# Reading a nanobody interface against a TfoX domain

The target is a bacterial TfoX C-terminal domain-containing protein, possibly just one domain of it. The site is mostly helical, with small hydrophobic patches among many acidic side chains.

Target sequence: MKISDMRGLGPKSSERLSAVGIDTAEKLEEIGAVAAYRLLSDAFPDWVSPNALWGMQAALMEIDWRQLPRELKDQLLDELES

The binder is a nanobody of 119 residues, starting as: EVQLVESGGGLVKPGGSLRLSCAASGFFFSGFSMAWFRQAPGKEREFVSKIFFNGRTYYADSVKGRFTISRDNAKNSLYLQMNSLRAEDTAVYYCARRSFRERRYTYIWGQGTLVTVSS

Predicted complex (target, then binder):
């Protein structure tokens, strides 16, 4: 399944994830949103924002990113910054 | 504080069944992938099964068709139904949550529950 077929992810996300070796939904699911975000942050520091993290996490959960609970978002940021 | 507490282990004869449970607390359970690992005496800890946020599952070849992983997000619980048990399934079984605290693939582990398959 292509990244761009995932809910809330599009061609720009697909292009950037592919550049770091994550070119399918199955690969993104395996590595997880936090680890994918770290790879993207290293490769594309100007693209770095929490919105990218929320978009990938929500896509994996098959929900709209605006439905992500605040508690989960806080926990993902805590994991990222540790 | 993340806590994972396994239960349901015990002694069972070959061909029998057991259902393991893992009670999770200290994190938003439905937002994390969960897994079962096991460690037999004198061996390395090995992957058994994992379940993703949306319920998609993956199994080690040695347990495929015999074990079923499931989760109940409302109860913050992870399960492993083990059928057609064999002597080689004897191990301490660990509930695990994916951890991103390091730049490598790691897990937060429970304390384990012992499963013994013996005549």
């Amino acid at each position: 399944m292509k990244i761009s077929d995932m809910r809330g992810l599009g061609p720009k996300s697909s292009e950037r994830l592919s550049a770091v070796g994550i070119d399918t939904a199955e690969k993104l699911e395996e590595i997880g949103a936090v680890a994918a975000y770290r790879l993207l942050s290293d490769a594309f520091p100007d693209w770095v924002s929490p919105n990218a993290l929320w978009g990938m996490q929500a896509a994996l959960m098959e929900i709209d990113w605006r439905q992500l609970p605040r508690e989960l978002k806080d926990q993902l940021l805590d994991e990222l910054e540790s | 504080e993340v806590q994972l507490v396994e239960s349901g282990g015990g002694l069972v004869k070959p061909g029998g069944s057991l259902r393991l449970s893992c009670a999770a607390s200290g994190f938003f359970f439905s937002g994390f992938s969960m897994a079962w690992f096991r460690q037999a005496p004198g061996k390395e800890r090995e992957f058994v099964s994992k379940i993703f946020f949306n319920g998609r599952t993956y199994y080690a070849d040695s347990v495929k068709g015999r074990f079923t992983i499931s989760r109940d997000n409302a109860k913050n619980s992870l399960y492993l139904q083990m059928n057609s048990l064999r002597a080689e399934d004897t191990a301490v079984y660990y509930c695990a949550r994916r951890s991103f605290r390091e730049r490598r693939y790691t897990y937060i582990w429970g304390q384990g529950t012992l499963v013994t398959v013996s005549s």

Numbering runs sequentially along each chain, not by an antibody scheme. All structures and outcomes here are computed, and none is measured. Each round mutates the current lead, the best design so far, beginning with the starting sequence.

## Round 1: E to R at position 102

Problem: Might this variant be expected to bind the target more poorly?

Solution: Yes, poorer binding is expected. In CDR3, E102 only grazes target R38, and the variant has no reliable pose. Repulsion between the two arginines is one possible cause.

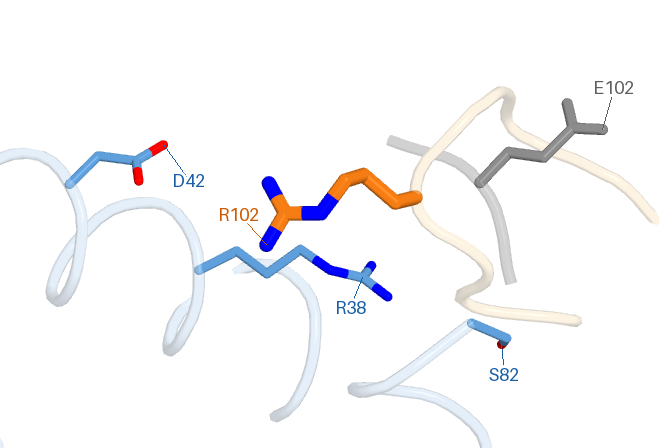
E to R at position 102, with the old side chain gray, the new one orange, and target R38, D42 and S82 blue. Only one of the repeated predictions is pictured each time, with dashes for its possible hydrogen bonds; a bond that most other predictions lack is treated as absent in the text.

## Round 2: R to N at position 101

Problem: Does this mutation leave binding intact?

Solution: No, it impairs predicted binding. R101 in CDR3 forms a salt bridge with target D78 and rests against S82. The variant's placement is uncertain, but a short, neutral asparagine cannot supply that bridge.

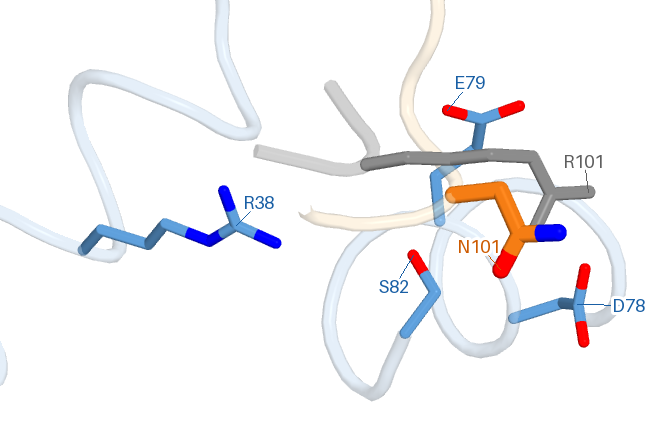
R to N at position 101, laid onto the earlier pose, with target R38, D78, E79 and S82.

## Round 3: F to I at position 27 and F to H at position 53

Problem: Do these mutations make the association less stable?

Solution: Yes, the modelled association weakens. F27 in CDR1 skims target E71 and Q75, while F53 in CDR2 lies against target L60 and M61. Polar histidine may suit that greasy patch poorly, but with paired mutations and no dependable pose, neither can be blamed alone.

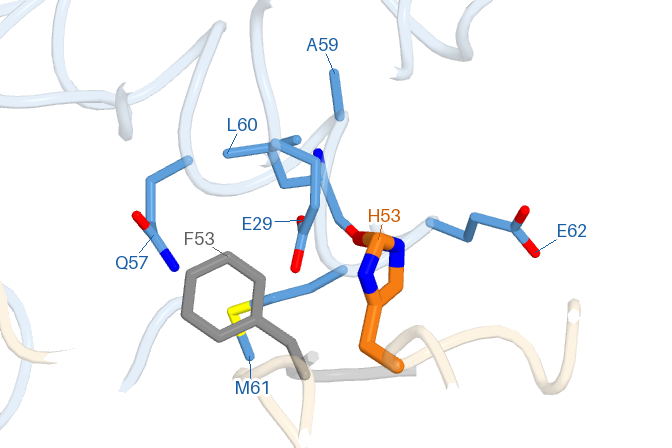
F to H at position 53, with target Q57, L60, M61 and E62.

## Round 4: F to Y at position 52

Problem: Should we expect poorer binding from this variant?

Solution: Yes, it is predicted to bind less well. F52 in CDR2 lies against target E29 and E30. The added hydroxyl might crowd them, though the model cannot place the variant securely.

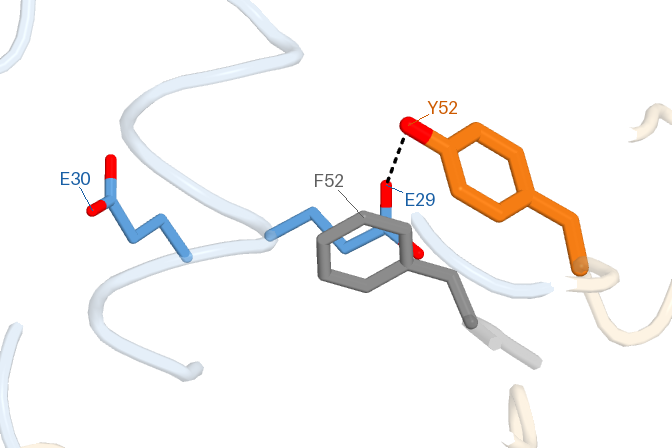
F to Y at position 52, with target E29 and E30.

## Round 5: F to I at position 28

Problem: Does binding survive this mutation?

Solution: Yes, and predicted binding improves greatly, making this the current lead. In CDR1, I28 gives up phenylalanine's contact with target P69 but keeps the packing against E71 and L72 and the backbone hydrogen bond to Q75. Elsewhere, binder Y105 gains packing and hydrogen bonds with target E30. The smaller side chain may let the whole nanobody settle differently.

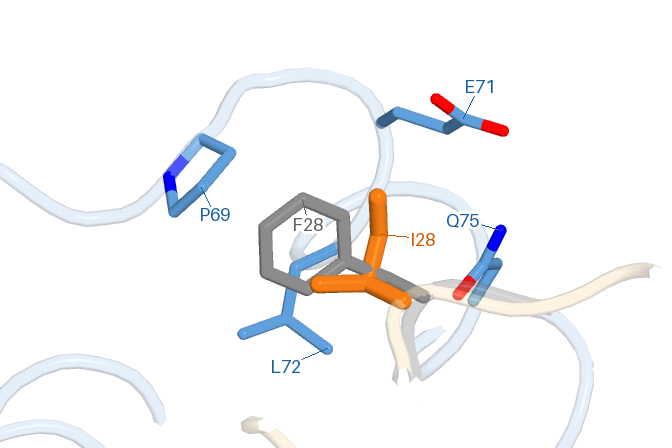
F to I at position 28, with target P69, E71, L72 and Q75.

## Round 6: F to Q at position 27

Problem: Does this mutation destabilize the complex?

Solution: Yes, the computed association is far less stable, with no trustworthy pose. F27 only brushes target Q75, so its contacts do not explain the loss.

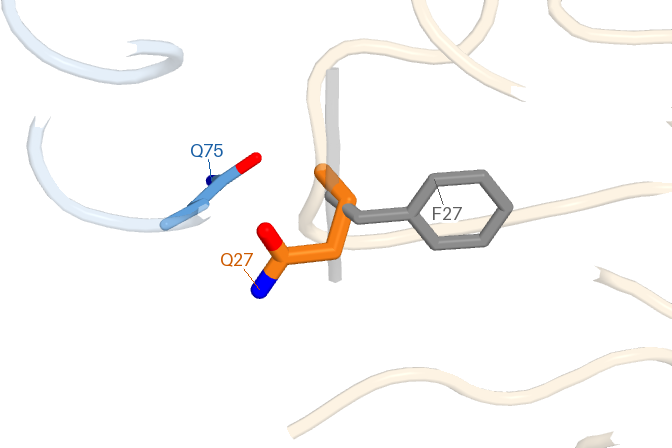
F to Q at position 27, laid onto the earlier pose, with target Q75.

## Round 7: R to E at position 101

Problem: Might this variant bind more poorly?

Solution: Yes, far poorer binding is expected. In the current lead, R101 touches and hydrogen-bonds to target S82. The variant's pose is unresolved, but nearby target D78 and E79 would plausibly repel a glutamate.

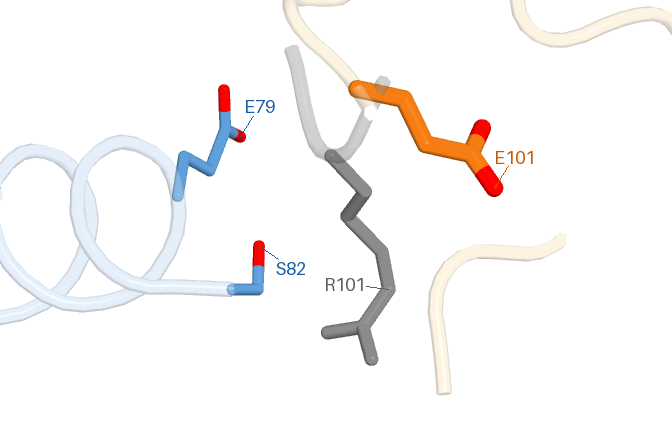
R to E at position 101, with target E79 and S82.

## Round 8: F to K at position 52

Problem: Does lysine here leave binding intact?

Solution: No, predicted binding suffers badly, and no clear pose emerges. A positive charge looks attractive beside target E29 and E30, where F52 rests. Yet both lysine and tyrosine lose, suggesting that the fit of a plain nonpolar ring matters more.

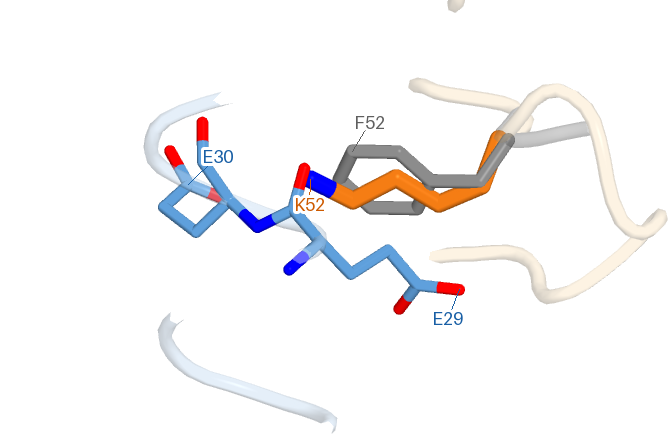
F to K at position 52, laid onto the earlier pose, with target E29 and E30.

## Round 9: R to M at position 98

Problem: Is the association less stable after this mutation?

Solution: Yes, it is predicted to be much less stable. R98 in CDR3 hydrogen-bonds to the backbone of target E30 and I31. Methionine's side chain cannot donate such bonds, a likely cause, though the new geometry is uncertain.

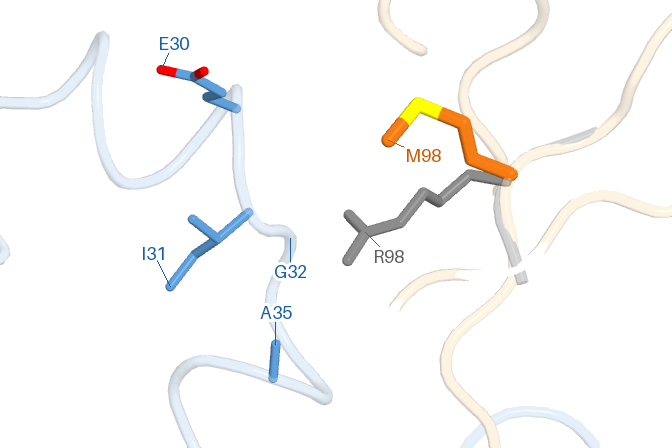
R to M at position 98, with target E30, I31, G32 and A35.

## Round 10: G to S at position 26 and F to Y at position 100

Problem: Would you expect this variant to bind more poorly?

Solution: No, it is predicted to bind better, and both mutations join the current lead. S26 in CDR1 grazes target Q75, as glycine does. Y100 in CDR3 preserves the packing against target G32, V34 and A35 and the backbone hydrogen bonds to R38 and E79. Binder R98 loses its bond to the backbone of target E30. These contacts do not explain the gain, and neither mutation can take sole credit.

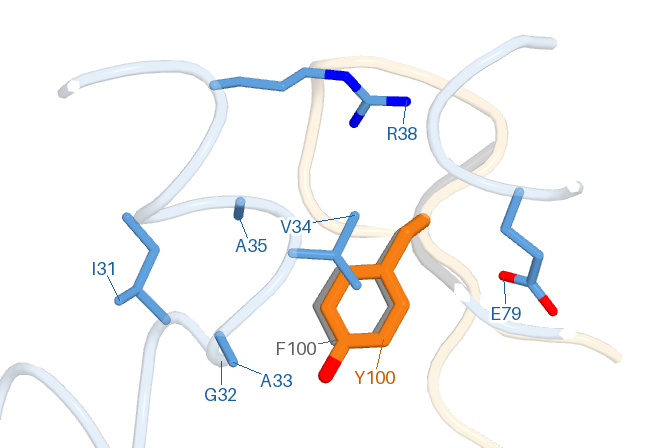
F to Y at position 100, with target G32, V34, A35, R38 and E79.

## Round 11: R to K at positions 101 and 103

Problem: Do these mutations leave binding intact?

Solution: No, they impair modelled binding. K101 keeps the salt bridge to target D78, and binder I28, F32 and Y100 gain packing. However, K103 in CDR3 makes no lasting contact, whereas R103 bridges to target D42 and lies against R38 despite their like charges. That loss may be responsible, but it is not tested alone.

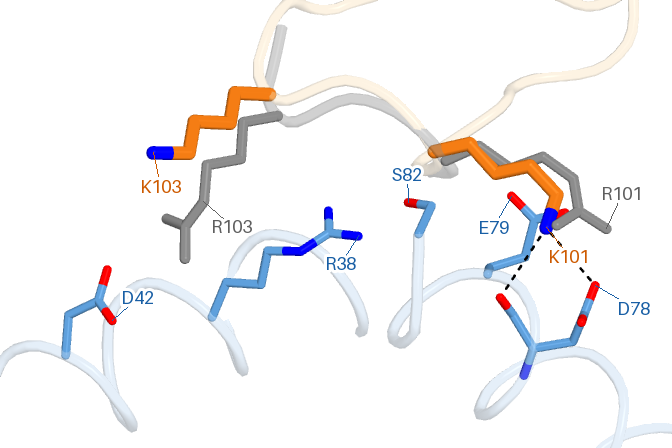
R to K at positions 101 and 103, with target R38, D42, D78, E79 and S82.

## Round 12: G to I at position 31 and Y to V at position 100

Problem: Does this pair make the complex less stable?

Solution: Yes, predicted stability falls sharply, leaving no convincing pose. G31 in CDR1 hydrogen-bonds through its backbone to target Q57, and Y100 covers target G32, V34 and A35. Isoleucine may crowd the first spot, or valine underfill the second.

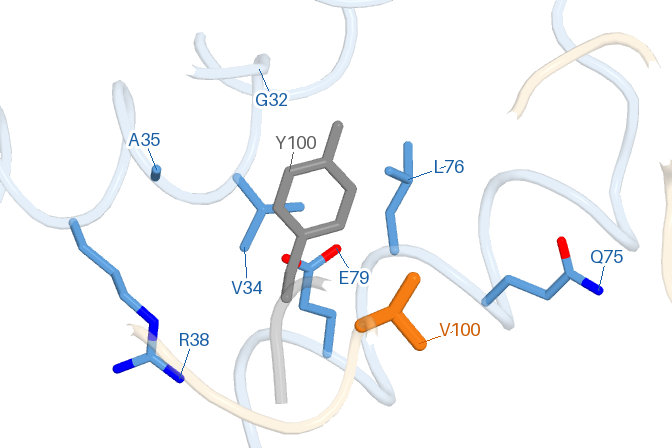
Y to V at position 100, with target G32, V34, A35, R38 and E79.

## Round 13: Y to Q at position 100

Problem: Might glutamine here give poorer binding?

Solution: Yes, much poorer binding is expected, and the pose is doubtful. Glutamine could in principle keep the backbone bonds to target R38 and E79, so the loss points to the ring that phenylalanine and tyrosine both lay against V34 and A35.

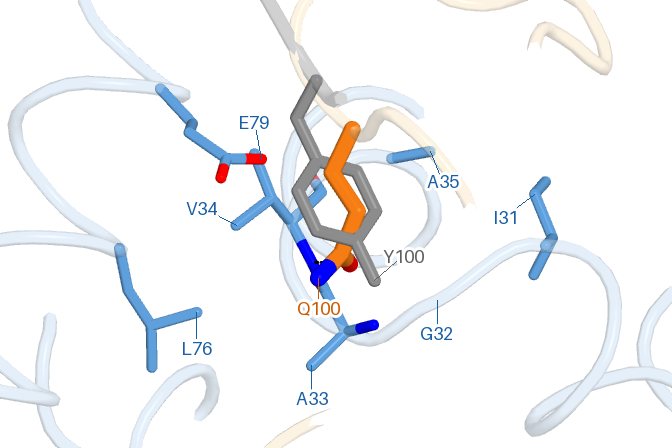
Y to Q at position 100, with target G32, V34, A35 and E79.

## Round 14: F to T at position 27

Problem: Does binding withstand this mutation?

Solution: No, computed binding is severely impaired, with no settled pose. F27 hardly reaches target Q75, yet every variant replacing it loses. Perhaps its ring supports the shape of CDR1.

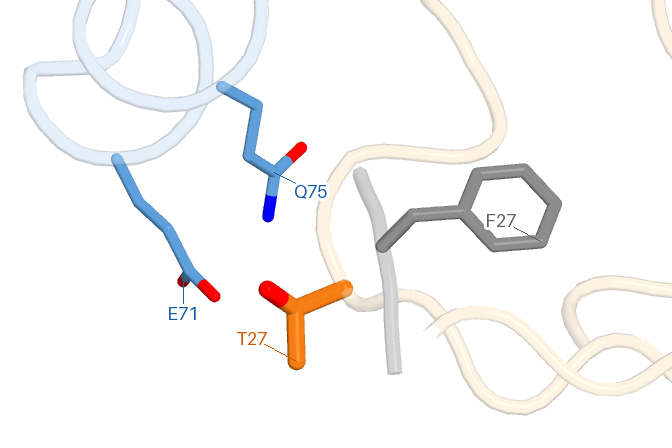
F to T at position 27, laid onto the earlier pose, with target E71 and Q75.

## Round 15: F to P at position 53

Problem: Does proline here make the association less stable?

Solution: No, the predicted association becomes more stable, and this variant becomes the current lead. P53 keeps contact with target M61 but loses L60, so packing does not explain the gain. Proline may stiffen CDR2 in a way that phenylalanine and histidine cannot.

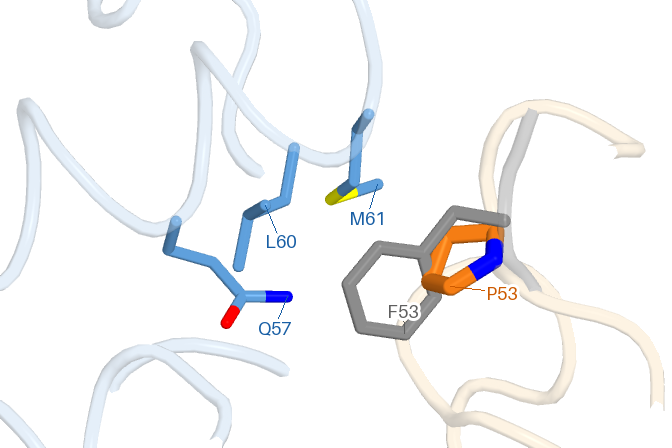
F to P at position 53, with target Q57, L60 and M61.

## Round 16: S to Y at position 99

Problem: Might this variant be expected to bind more poorly?

Solution: Yes, far poorer binding is predicted. Either residue at this CDR3 position merely skims target E79, but binder F32 loses target L76, binder R98 loses its bond to target I31, and binder Y100 loses target G32. The bulky ring probably displaces its neighbours.

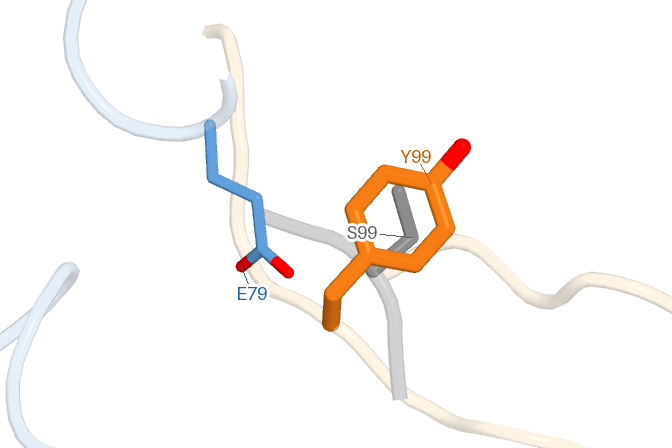
S to Y at position 99, with target E79.

## What this target wants

The best design comes from round 15 and carries S26, I28, P53 and Y100. It is predicted to bind far better than the start, with a confidently modelled interface.

Final sequence: EVQLVESGGGLVKPGGSLRLSCAASSFIFSGFSMAWFRQAPGKEREFVSKIFPNGRTYYADSVKGRFTISRDNAKNSLYLQMNSLRAEDTAVYYCARRSYRERRYTYIWGQGTLVTVSS

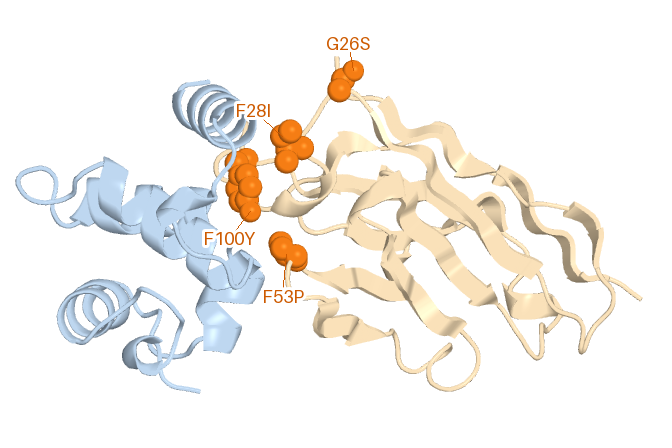
The final complex, with the target pale blue, the binder pale orange and side chains that differ from the start as orange spheres.

The predictions favor an aromatic ring at binder position 100, over target G32, V34 and A35. Around it they favor arginines: R98 for the target backbone at I31, R101 for D78 and, less certainly, R103 for D42. Binder K50, R56 and R97 also pair with target glutamates, and Y105 engages E30, though no round tests these positions.

In the other loops, the predictions prefer isoleucine at 28, proline at 53, and phenylalanine at 52 and at 27, even though the latter scarcely meets the target. They argue against tyrosine or lysine at 52, a bulky ring at 99, asparagine or glutamate at 101, and arginine at 102. Although the site is acidic, positive charge appears to help only where the side chain also fits.